The target was phosphoribosyl-AMP cyclohydrolase.

Target sequence: MDKTIDDIDFEKSGGLVPVIVQDANTKEVLTLAYSNRESLELAKKTRKSWFYSRSRNKLWMKGEESGNTQEIKEILVDCDSDAIIYLVEPSGPACHTGERVCFHNELK

Starting antibody Fv, numbered sequentially along each chain: VH: QVQLVQSGAEVKKPGASVKVSCKAFGYILSDNSMHWVRQAPGQGLEWVGWIFKHFGVTKYAQKFQGRVTMTRDTSISTAYMELSRLRSDDTAVYYCARDDDNEVNFIMDVWGQGTMVTVSS VL: DIQMTQSPSSVSASVGDRVTIACRASQDISNYLNWYQQRPGKAPQLLIYAADNLQSGVPSRFSGSGSGTDFTLTINSLQPEDFATYYCQQDSDLPLTFGGGTKLEIK

Predicted complex (target, then binder):
């Protein structure tokens, strides 16, 4: 809408931006991950949640092995252009533990 | 002028492999994604797969998974598709096609002339 | 995988006629639909992208319409060079899939 990939401030955060993945229908936060420029380009192109893994030093797509992919309906950018939301339609659990969302434990 | 020129026709036996080349002219090969599409004689078009620009992430149609490999050599501006364990129903014309680098669409704007691969015993 | 169904499989028409070709997707693909023309013995060429956008250099007698699951390619005032096979192709999801094609023949 009023932002492009070129507007995203990857350099402020060392080449990565945080990406919140949110269910487009229920508005629940499903998970948090990180994207570099290339994973964001892949996400726009494919309409699937693509991320960058620092621990594996590679691009990955949610559900590429499990089939639990996430179709992006909308990409939102924060005011400072240093964080992103993927609004998605998930095809299965978001969490590797099988839970629907990754944020299901409380800090006391 | 942007142009894709493919290697010549191949005749192969069942069980063999084929590697089709696609040389790019008029642009930098890694600036655009590349698609491979095949067409059996008298039949329609079938997408085989795709190699993403720069990083070369690949995606293949399920029926080719495990049998196809898409690569490129940017030093000679050439993309490759290799198909192994060939069967008679792999007989087709194989096209390379450049993705126009549209952010949200998969648009194949420039096509190679096609490479006929015939698989027969 | 998204199945693309094209109809008719062939059509005979005269120069000057208006021809319509239908394409149906097995699920909602929004406007992620492209049209290609393939002349005999040649590689396909892009005509229309995003359902209704004419590719540069394509004559204005070609038009596309539709969204969701039902799409149409229209050729107004058919010309001799339009005798070809036409394919729709969805780019909503990988793998990319094509319709079965519509062969347009001159009467």
């Amino acid at each position: 809408m009023d932002k492009t990939i070129d507007d995203i401030d990857f350099e402020k955060s060392g080449g990565l931006v945080p990406v919140i993945v949110q269910d487009a229908n229920t508005k629940e936060v499903l998970t948090l991950a990180y994207s570099n420029r290339e994973s964001l380009e892949l996400a726009k192109k494919t309409r699937k949640s693509w991320f960058y893994s620092r621990s594996r030093n590679k691009l990955w797509m949610k559900g590429e092995e499990s089939g639990n992919t996430q179709e992006i309906k909308e990409i939102l950018v924060d005011c400072d252009s240093d964080a992103i939301i993927y609004l998605v339609e998930p095809s299965g659990p978001a969490c590797h533990t099988g839970e629907r969302v990754c944020f299901h434990n409380e800090l006391k | 002028q942007v142009q894709l020129v493919q290697s010549g026709a191949e005749v192969k036996k069942p069980g063999a492999s084929v590697k089709v080349s696609c040389k790019a002219f008029g642009y930098i090969l890694s600036d655009n994604s590349m698609h491979w599409v095949r067409q059996a004689p008298g039949q329609g078009l079938e997408w085989v797969g795709w190699i993403f620009k720069h990083f070369g992430v690949t995606k293949y149609a399920q029926k080719f998974q495990g049998r196809v490999t898409m690569t490129r050599d940017t030093s000679i501006s050439t993309a490759y598709m290799e198909l192994s364990r060939l069967r008679s129903d792999d007989t087709a014309v194989y096209y390379c096609a450049r993705d126009d680098d549209n952010e949200v669409n998969f648009i194949m704007d420039v096509w190679g002339q096609g490479t006929m691969v015939t698989v027969s015993s | 995988d998204i199945q693309m169904t094209q109809s008719p499989s062939s059509v005979s028409a005269s120069v000057g006629d208006r021809v319509t070709i239908a394409c149906r997707a097995s699920q909602d693909i929004s406007n992620y639909l492209n049209w290609y023309q393939q002349r005999p013995g040649k590689a396909p060429q892009l005509l229309i992208y995003a359902a209704d956008n004419l590719q540069s250099g394509v004559p204005s007698r070609f038009s596309g319409s539709g969204s969701g699951t039902d799409f149409t390619l229209t050729i107004n005032s058919l010309q001799p060079e339009d005798f070809a096979t036409y394919y729709c192709q969805q780019d909503s999801d990988l793998p990319l899939t094509f319709g079965g094609g519509t062969k347009l023949e001159i009467k």

All structures and binding outcomes described here were predicted by computation, and none was measured.

The first mutant carried light-chain S92R, and the modelled interaction stayed about as strong as in the starting design. The arginine kept the serine's backbone hydrogen bond to target R47 and added a salt bridge with target E71, but it also brought its positive charge near target R47 and K73. Nearby, target R47 gained a salt bridge with light-chain D93 and lost backbone hydrogen bonds with heavy-chain V104 and light-chain D91. The gains and losses may have cancelled, and the starting design remained the running best.

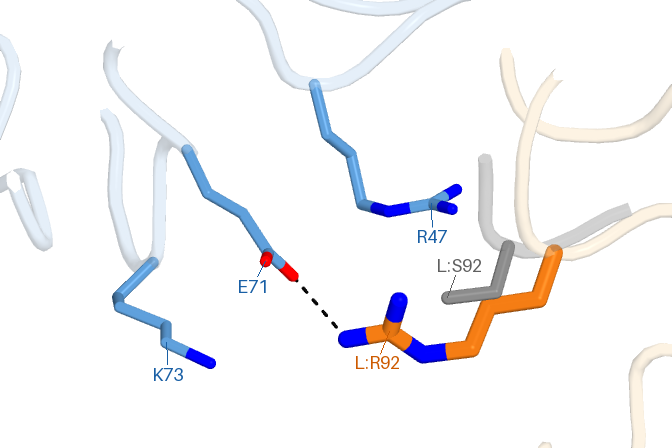
Light-chain S92R with target R47, E71 and K73, showing the old side chain in gray, the new one in orange and target residues in blue. In every panel, a dashed line is a polar contact in that particular model; only those that persist from model to model count as bonds in the text.

Heavy-chain W50D was strongly disfavored by the calculation. The tryptophan, in CDR-H2, had rested against target L42 and K45, and with aspartate there the antibody could not be placed reliably on the target. A broad ring can cover both a leucine and the hydrocarbon stem of a lysine. A small acid probably could not replace that cover, even with a positive charge nearby.

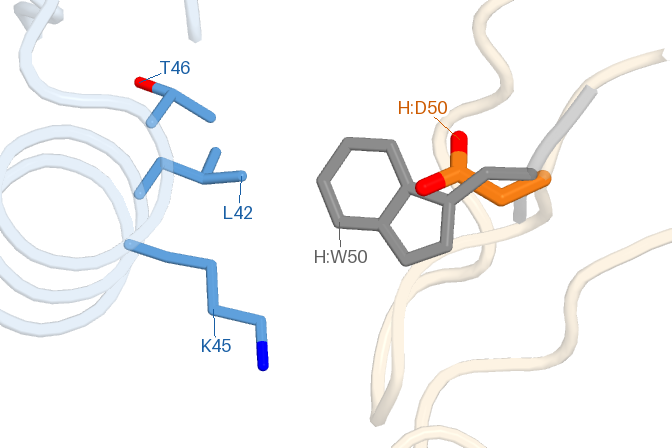
Heavy-chain W50D laid onto the earlier design's pose, with target L42, K45 and T46.

For heavy-chain E103W, in CDR-H3, the predicted effect was large and negative. The glutamate had lain along target K44 and formed a salt bridge with it, while its backbone hydrogen-bonded to that of target K45. The mutant gave no trustworthy binding arrangement. Either the lost charge pair or the added bulk could have been responsible.

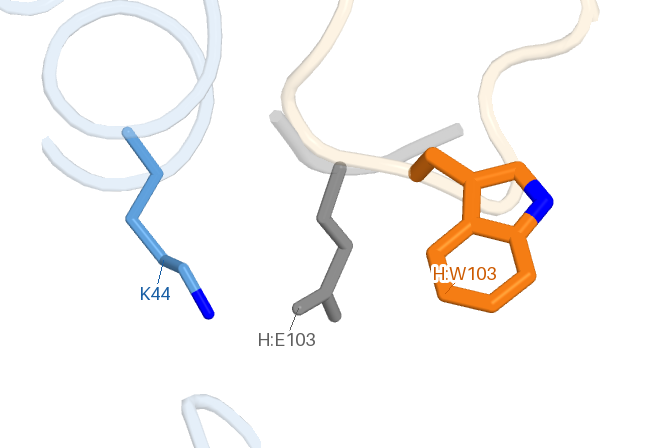
Heavy-chain E103W superimposed on the earlier design's pose, beside target K44.

Pairing heavy-chain N105Y with light-chain S92R was expected to enhance affinity. In CDR-H3, the tyrosine kept the asparagine's backbone hydrogen bond to target K45. The arginine behaved much as it had alone, with the same rearrangement around target R47, and now also leaned against that residue. Elsewhere, heavy-chain K59 gained a salt bridge with target E64. Since S92R alone had been neutral, the tyrosine probably mattered, by itself or through the combination, although its own contact did not reveal why. Both swaps entered the running best.

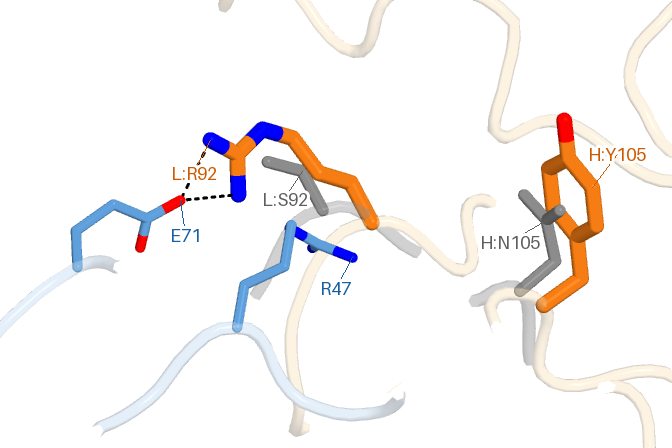
Light-chain S92R and heavy-chain N105Y, with target R47 and E71.

With heavy-chain S33D, the modelled interaction got much stronger. This CDR-H1 serine had made no lasting contact with the target, whereas the aspartate formed a salt bridge with target K45, a lysine already paired with heavy-chain D99. The additional acid likely helped satisfy a positive charge surrounded by antibody loops. Heavy-chain W50 lost its contact with that lysine, but heavy-chain F52 reached target L59, light-chain Y32 hydrogen-bonded to target R47, and some close approaches between like charges disappeared around CDR-L3. This mutant became the running best.

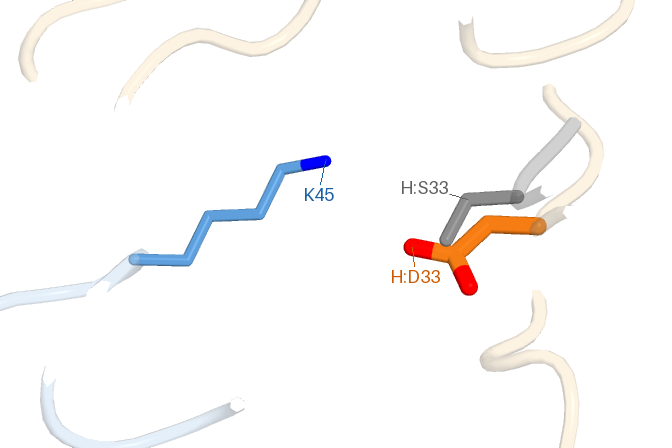
Heavy-chain S33D beside target K45.

The swap F52Y, in heavy-chain CDR-H2, left predicted affinity essentially unchanged. Both rings sat against target E38, L42 and L59, and the tyrosine hydroxyl added a hydrogen bond to target E41. Polar groups give up bonds to water when they pair, which may explain why the addition brought no clear benefit. The running best kept phenylalanine.

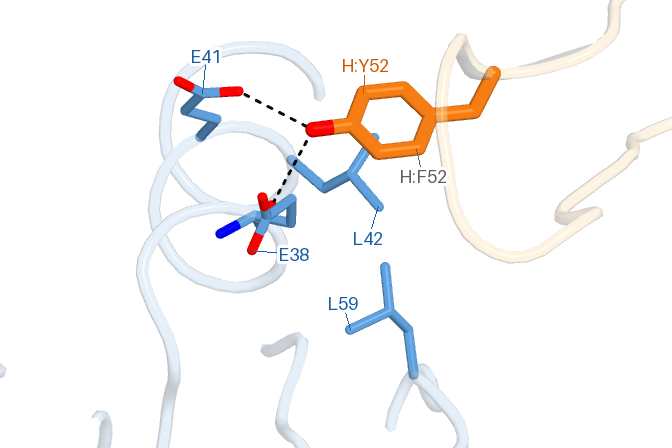
Heavy-chain F52Y among target E38, E41, L42 and L59.

Heavy-chain H54S, in the same loop, was favored by the calculation. The histidine had pressed against target E38, while the smaller serine only grazed it. No new contact accounted for the gain. One possibility is that the ring had crowded the glutamate or hindered its access to water, since touching the target is not always beneficial. The serine was carried forward in the running best.

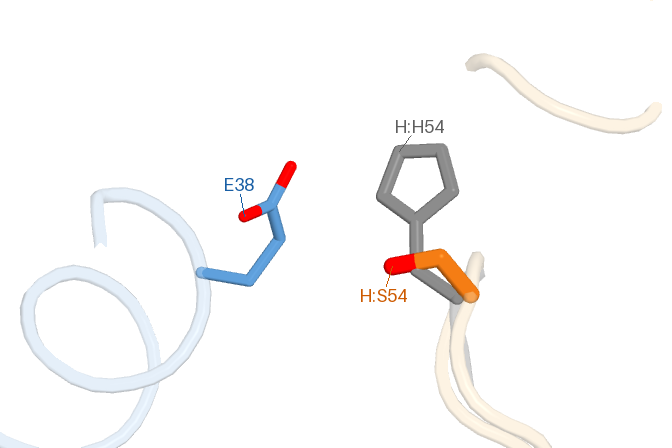
Heavy-chain H54S next to target E38.

Heavy-chain D99Y was expected to reduce affinity sharply. This CDR-H3 aspartate had formed a salt bridge with target K45, and the tyrosine mutant had no dependable modelled pose. Heavy-chain D33 was still present, so an acid there apparently could not compensate for the missing charge, the bulk of the new ring, or both.

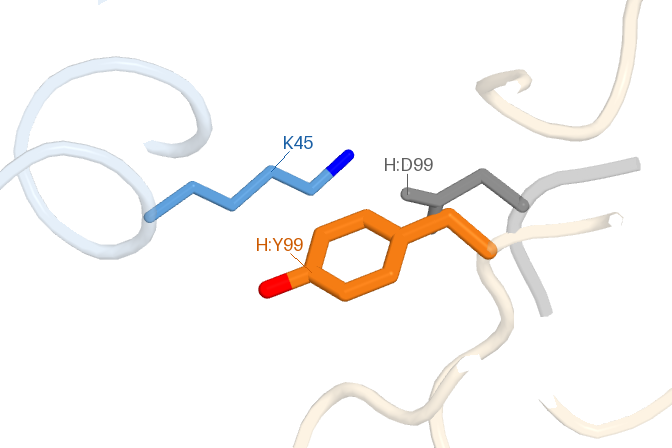
Heavy-chain D99Y placed on the earlier design's pose, with target K45.

The predicted effect of heavy-chain N32Y/F55G was negative. Neither asparagine nor tyrosine at position 32, in CDR-H1, made a persistent target contact. In CDR-H2, F55 had lain against target E38, Y52 and L59, and glycine kept none of those contacts. Heavy-chain F52 also lost touch with target L59. Removal of the aromatic surface was the more plausible cause, but the swaps were not tested separately, and neither was kept.

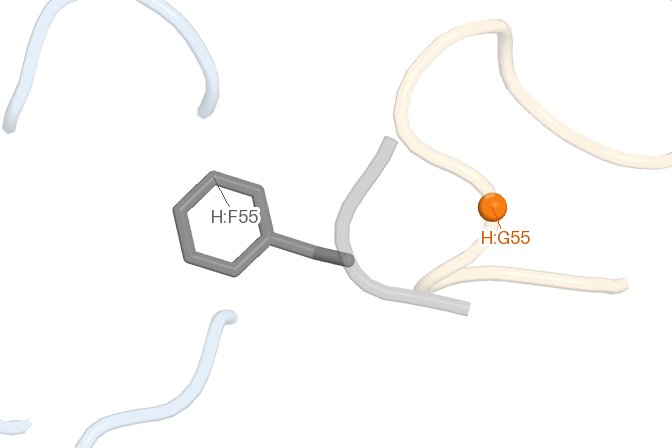
Heavy-chain F55G, with the old binder laid onto the new pose.

With heavy-chain F106D, the modelled interaction got far weaker. The CDR-H3 phenylalanine had rested on target K45, and after the swap the antibody's placement became uncertain. An acid might seem a natural partner for lysine, but the lysine's charge sits at the tip of a long nonpolar stem. The ring may have supplied nonpolar contact that aspartate could not.

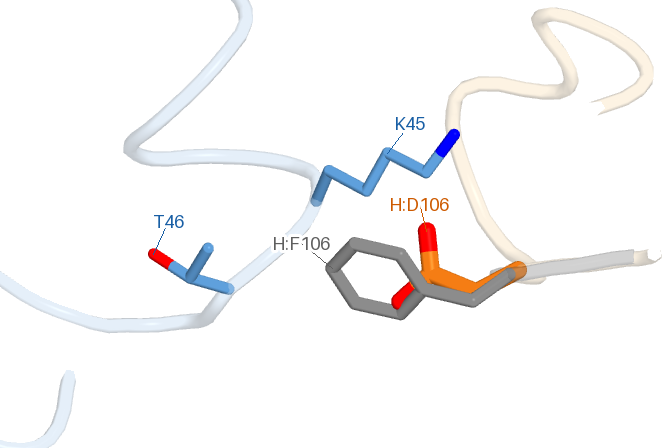
Heavy-chain F106D overlaid on the earlier design's pose, with target K45 and T46.

The calculation heavily disfavored heavy-chain K53V. The lysine had reached from CDR-H2 to form a salt bridge with target E41, whereas the short, uncharged valine made no consistent target contact. Heavy-chain V104 also lost its contact with target K44. The size of the drop suggested that the charge pair was an important anchor on this target helix.

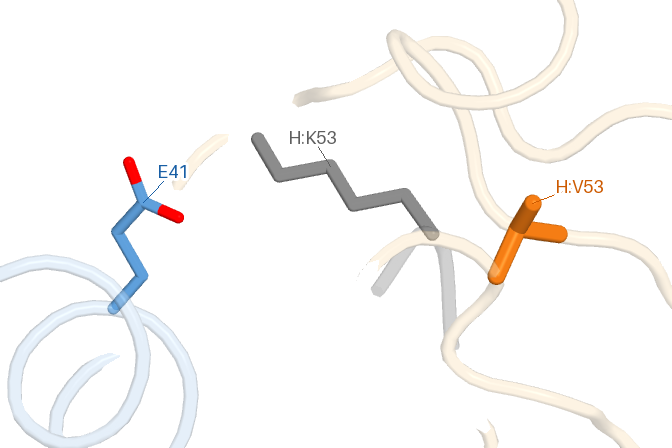
Heavy-chain K53V with target E41.

Heavy-chain F52W/V57M, both in CDR-H2, had a strongly negative predicted effect. The tryptophan stayed on target L42 and met target E41, but gave up the phenylalanine's contacts with target E38 and L59. The methionine touched target W50 and L59, as valine had, while heavy-chain F55 lost contact with target Y52. Enlarging both side chains may have disturbed a close-fitting nonpolar cluster, though the damage could not be assigned to either swap alone.

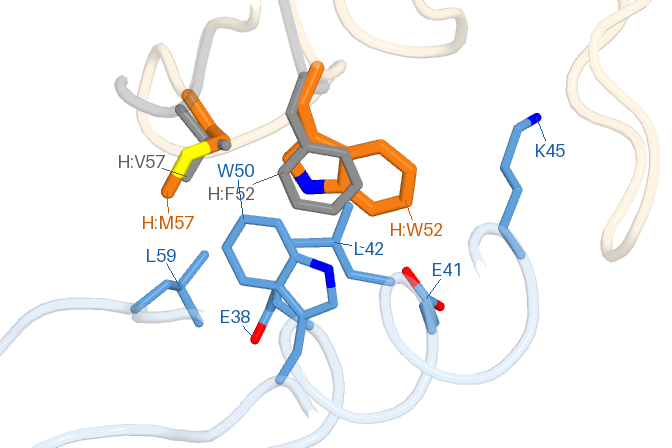
Heavy-chain F52W/V57M with target E38, E41, L42, K45, W50 and L59.

Heavy-chain F106R was expected to reduce affinity greatly. The arginine still lay against target K45 and added a hydrogen bond to its backbone, but put positive charge close to target R47. Heavy-chain N102 and Y105 lost their backbone hydrogen bonds to target K45, while heavy-chain V104 and light-chain D91 regained theirs to target R47. Repulsion may have contributed, but aspartate had also fared very poorly here. The simpler inference was that this position needed an uncharged, hydrophobic side chain.

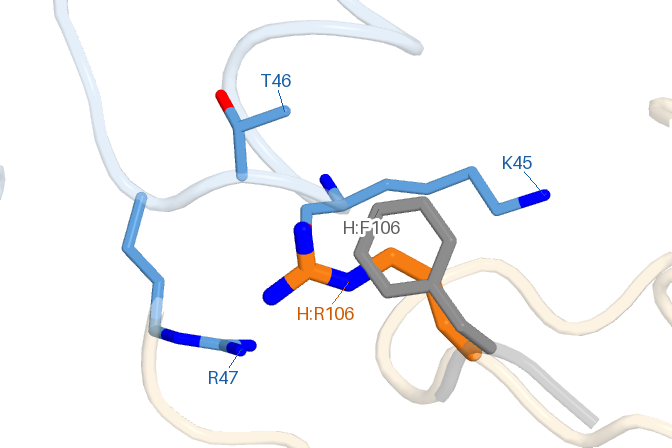
Heavy-chain F106R near target K45, T46 and R47.

The modelled interaction got weaker with heavy-chain F52R. The arginine kept contact with target L42 and formed salt bridges with target E38 and E41, and heavy-chain S54 gained a hydrogen bond to target E38. However, the ring's contact with target L59 was gone, and the new charge sat near target K45. The salt bridges apparently did not repay those costs, consistent with the earlier tolerance of tyrosine, which had preserved the ring and added no charge.

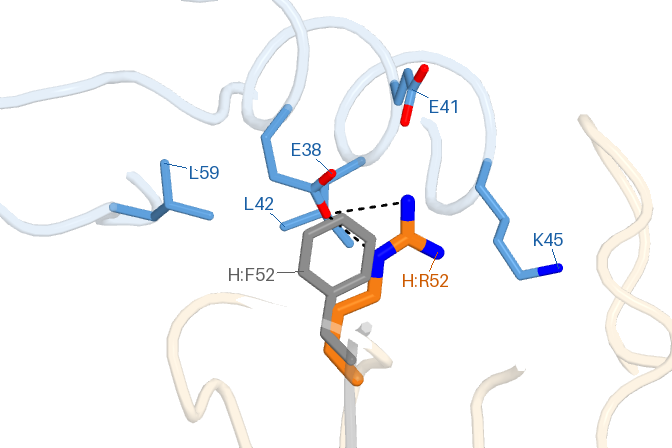
Heavy-chain F52R with target E38, E41, L42, K45 and L59.

Heavy-chain N102K/Y105E, in CDR-H3, was disfavored by a wide margin in the calculation. The asparagine's backbone hydrogen bond to target K45 disappeared, and the new lysine only brushed that residue. The glutamate kept the tyrosine's backbone hydrogen bond to target K45, and heavy-chain V57 gained contact with target L42. The lost bond or the new charges may have unsettled the loop, but the effects of the two swaps could not be separated.

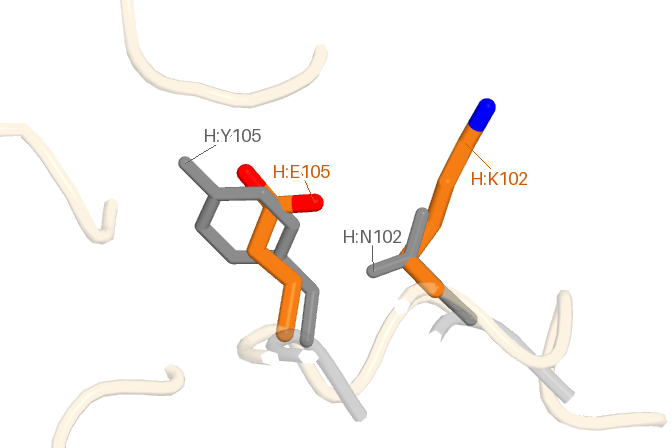
Close-up of heavy-chain N102K/Y105E.

The best design overall combined heavy-chain S33D/H54S/N105Y with light-chain S92R. Its predicted interaction was far stronger than that of the starting design, and its interface was modelled with confidence.

Final sequence: VH: QVQLVQSGAEVKKPGASVKVSCKAFGYILSDNDMHWVRQAPGQGLEWVGWIFKSFGVTKYAQKFQGRVTMTRDTSISTAYMELSRLRSDDTAVYYCARDDDNEVYFIMDVWGQGTMVTVSS VL: DIQMTQSPSSVSASVGDRVTIACRASQDISNYLNWYQQRPGKAPQLLIYAADNLQSGVPSRFSGSGSGTDFTLTINSLQPEDFATYYCQQDRDLPLTFGGGTKLEIK

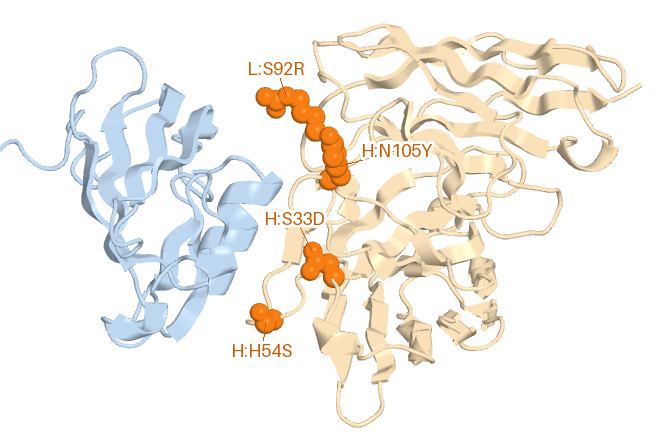
The whole final complex, with the target in pale blue, the binder in pale orange and side chains that differ from the start as orange spheres.

Taken together, the predictions favored a binder that surrounded target K45, with short acids at heavy-chain positions 33 and 99, phenylalanine at 106, and backbone hydrogen bonds from 102 and 105. Along the same target helix, they favored complementary charges, with heavy-chain K53 facing target E41 and heavy-chain E103 facing target K44. Heavy-chain W50, F52, F55 and V57 covered the nonpolar patch formed by target L42, W50, Y52 and L59, and tyrosine served about as well as phenylalanine at heavy-chain position 52. A small serine was preferred to histidine at heavy-chain position 54, and heavy-chain Y105 was favored in the company of light-chain R92, which paired with target E71.

The predictions argued against putting charge in place of the rings at heavy-chain positions 50, 52 and 106, and against trading the salt bridges at 53, 99 and 103 for hydrophobic or aromatic side chains. Less certainly, because those swaps came in pairs, they also disfavored stripping or enlarging the CDR-H2 nonpolar cluster and adding charges at heavy-chain positions 102 and 105. A new salt bridge was most favored where it recruited a previously idle position, and it was not enough where it cost a well-seated aromatic ring.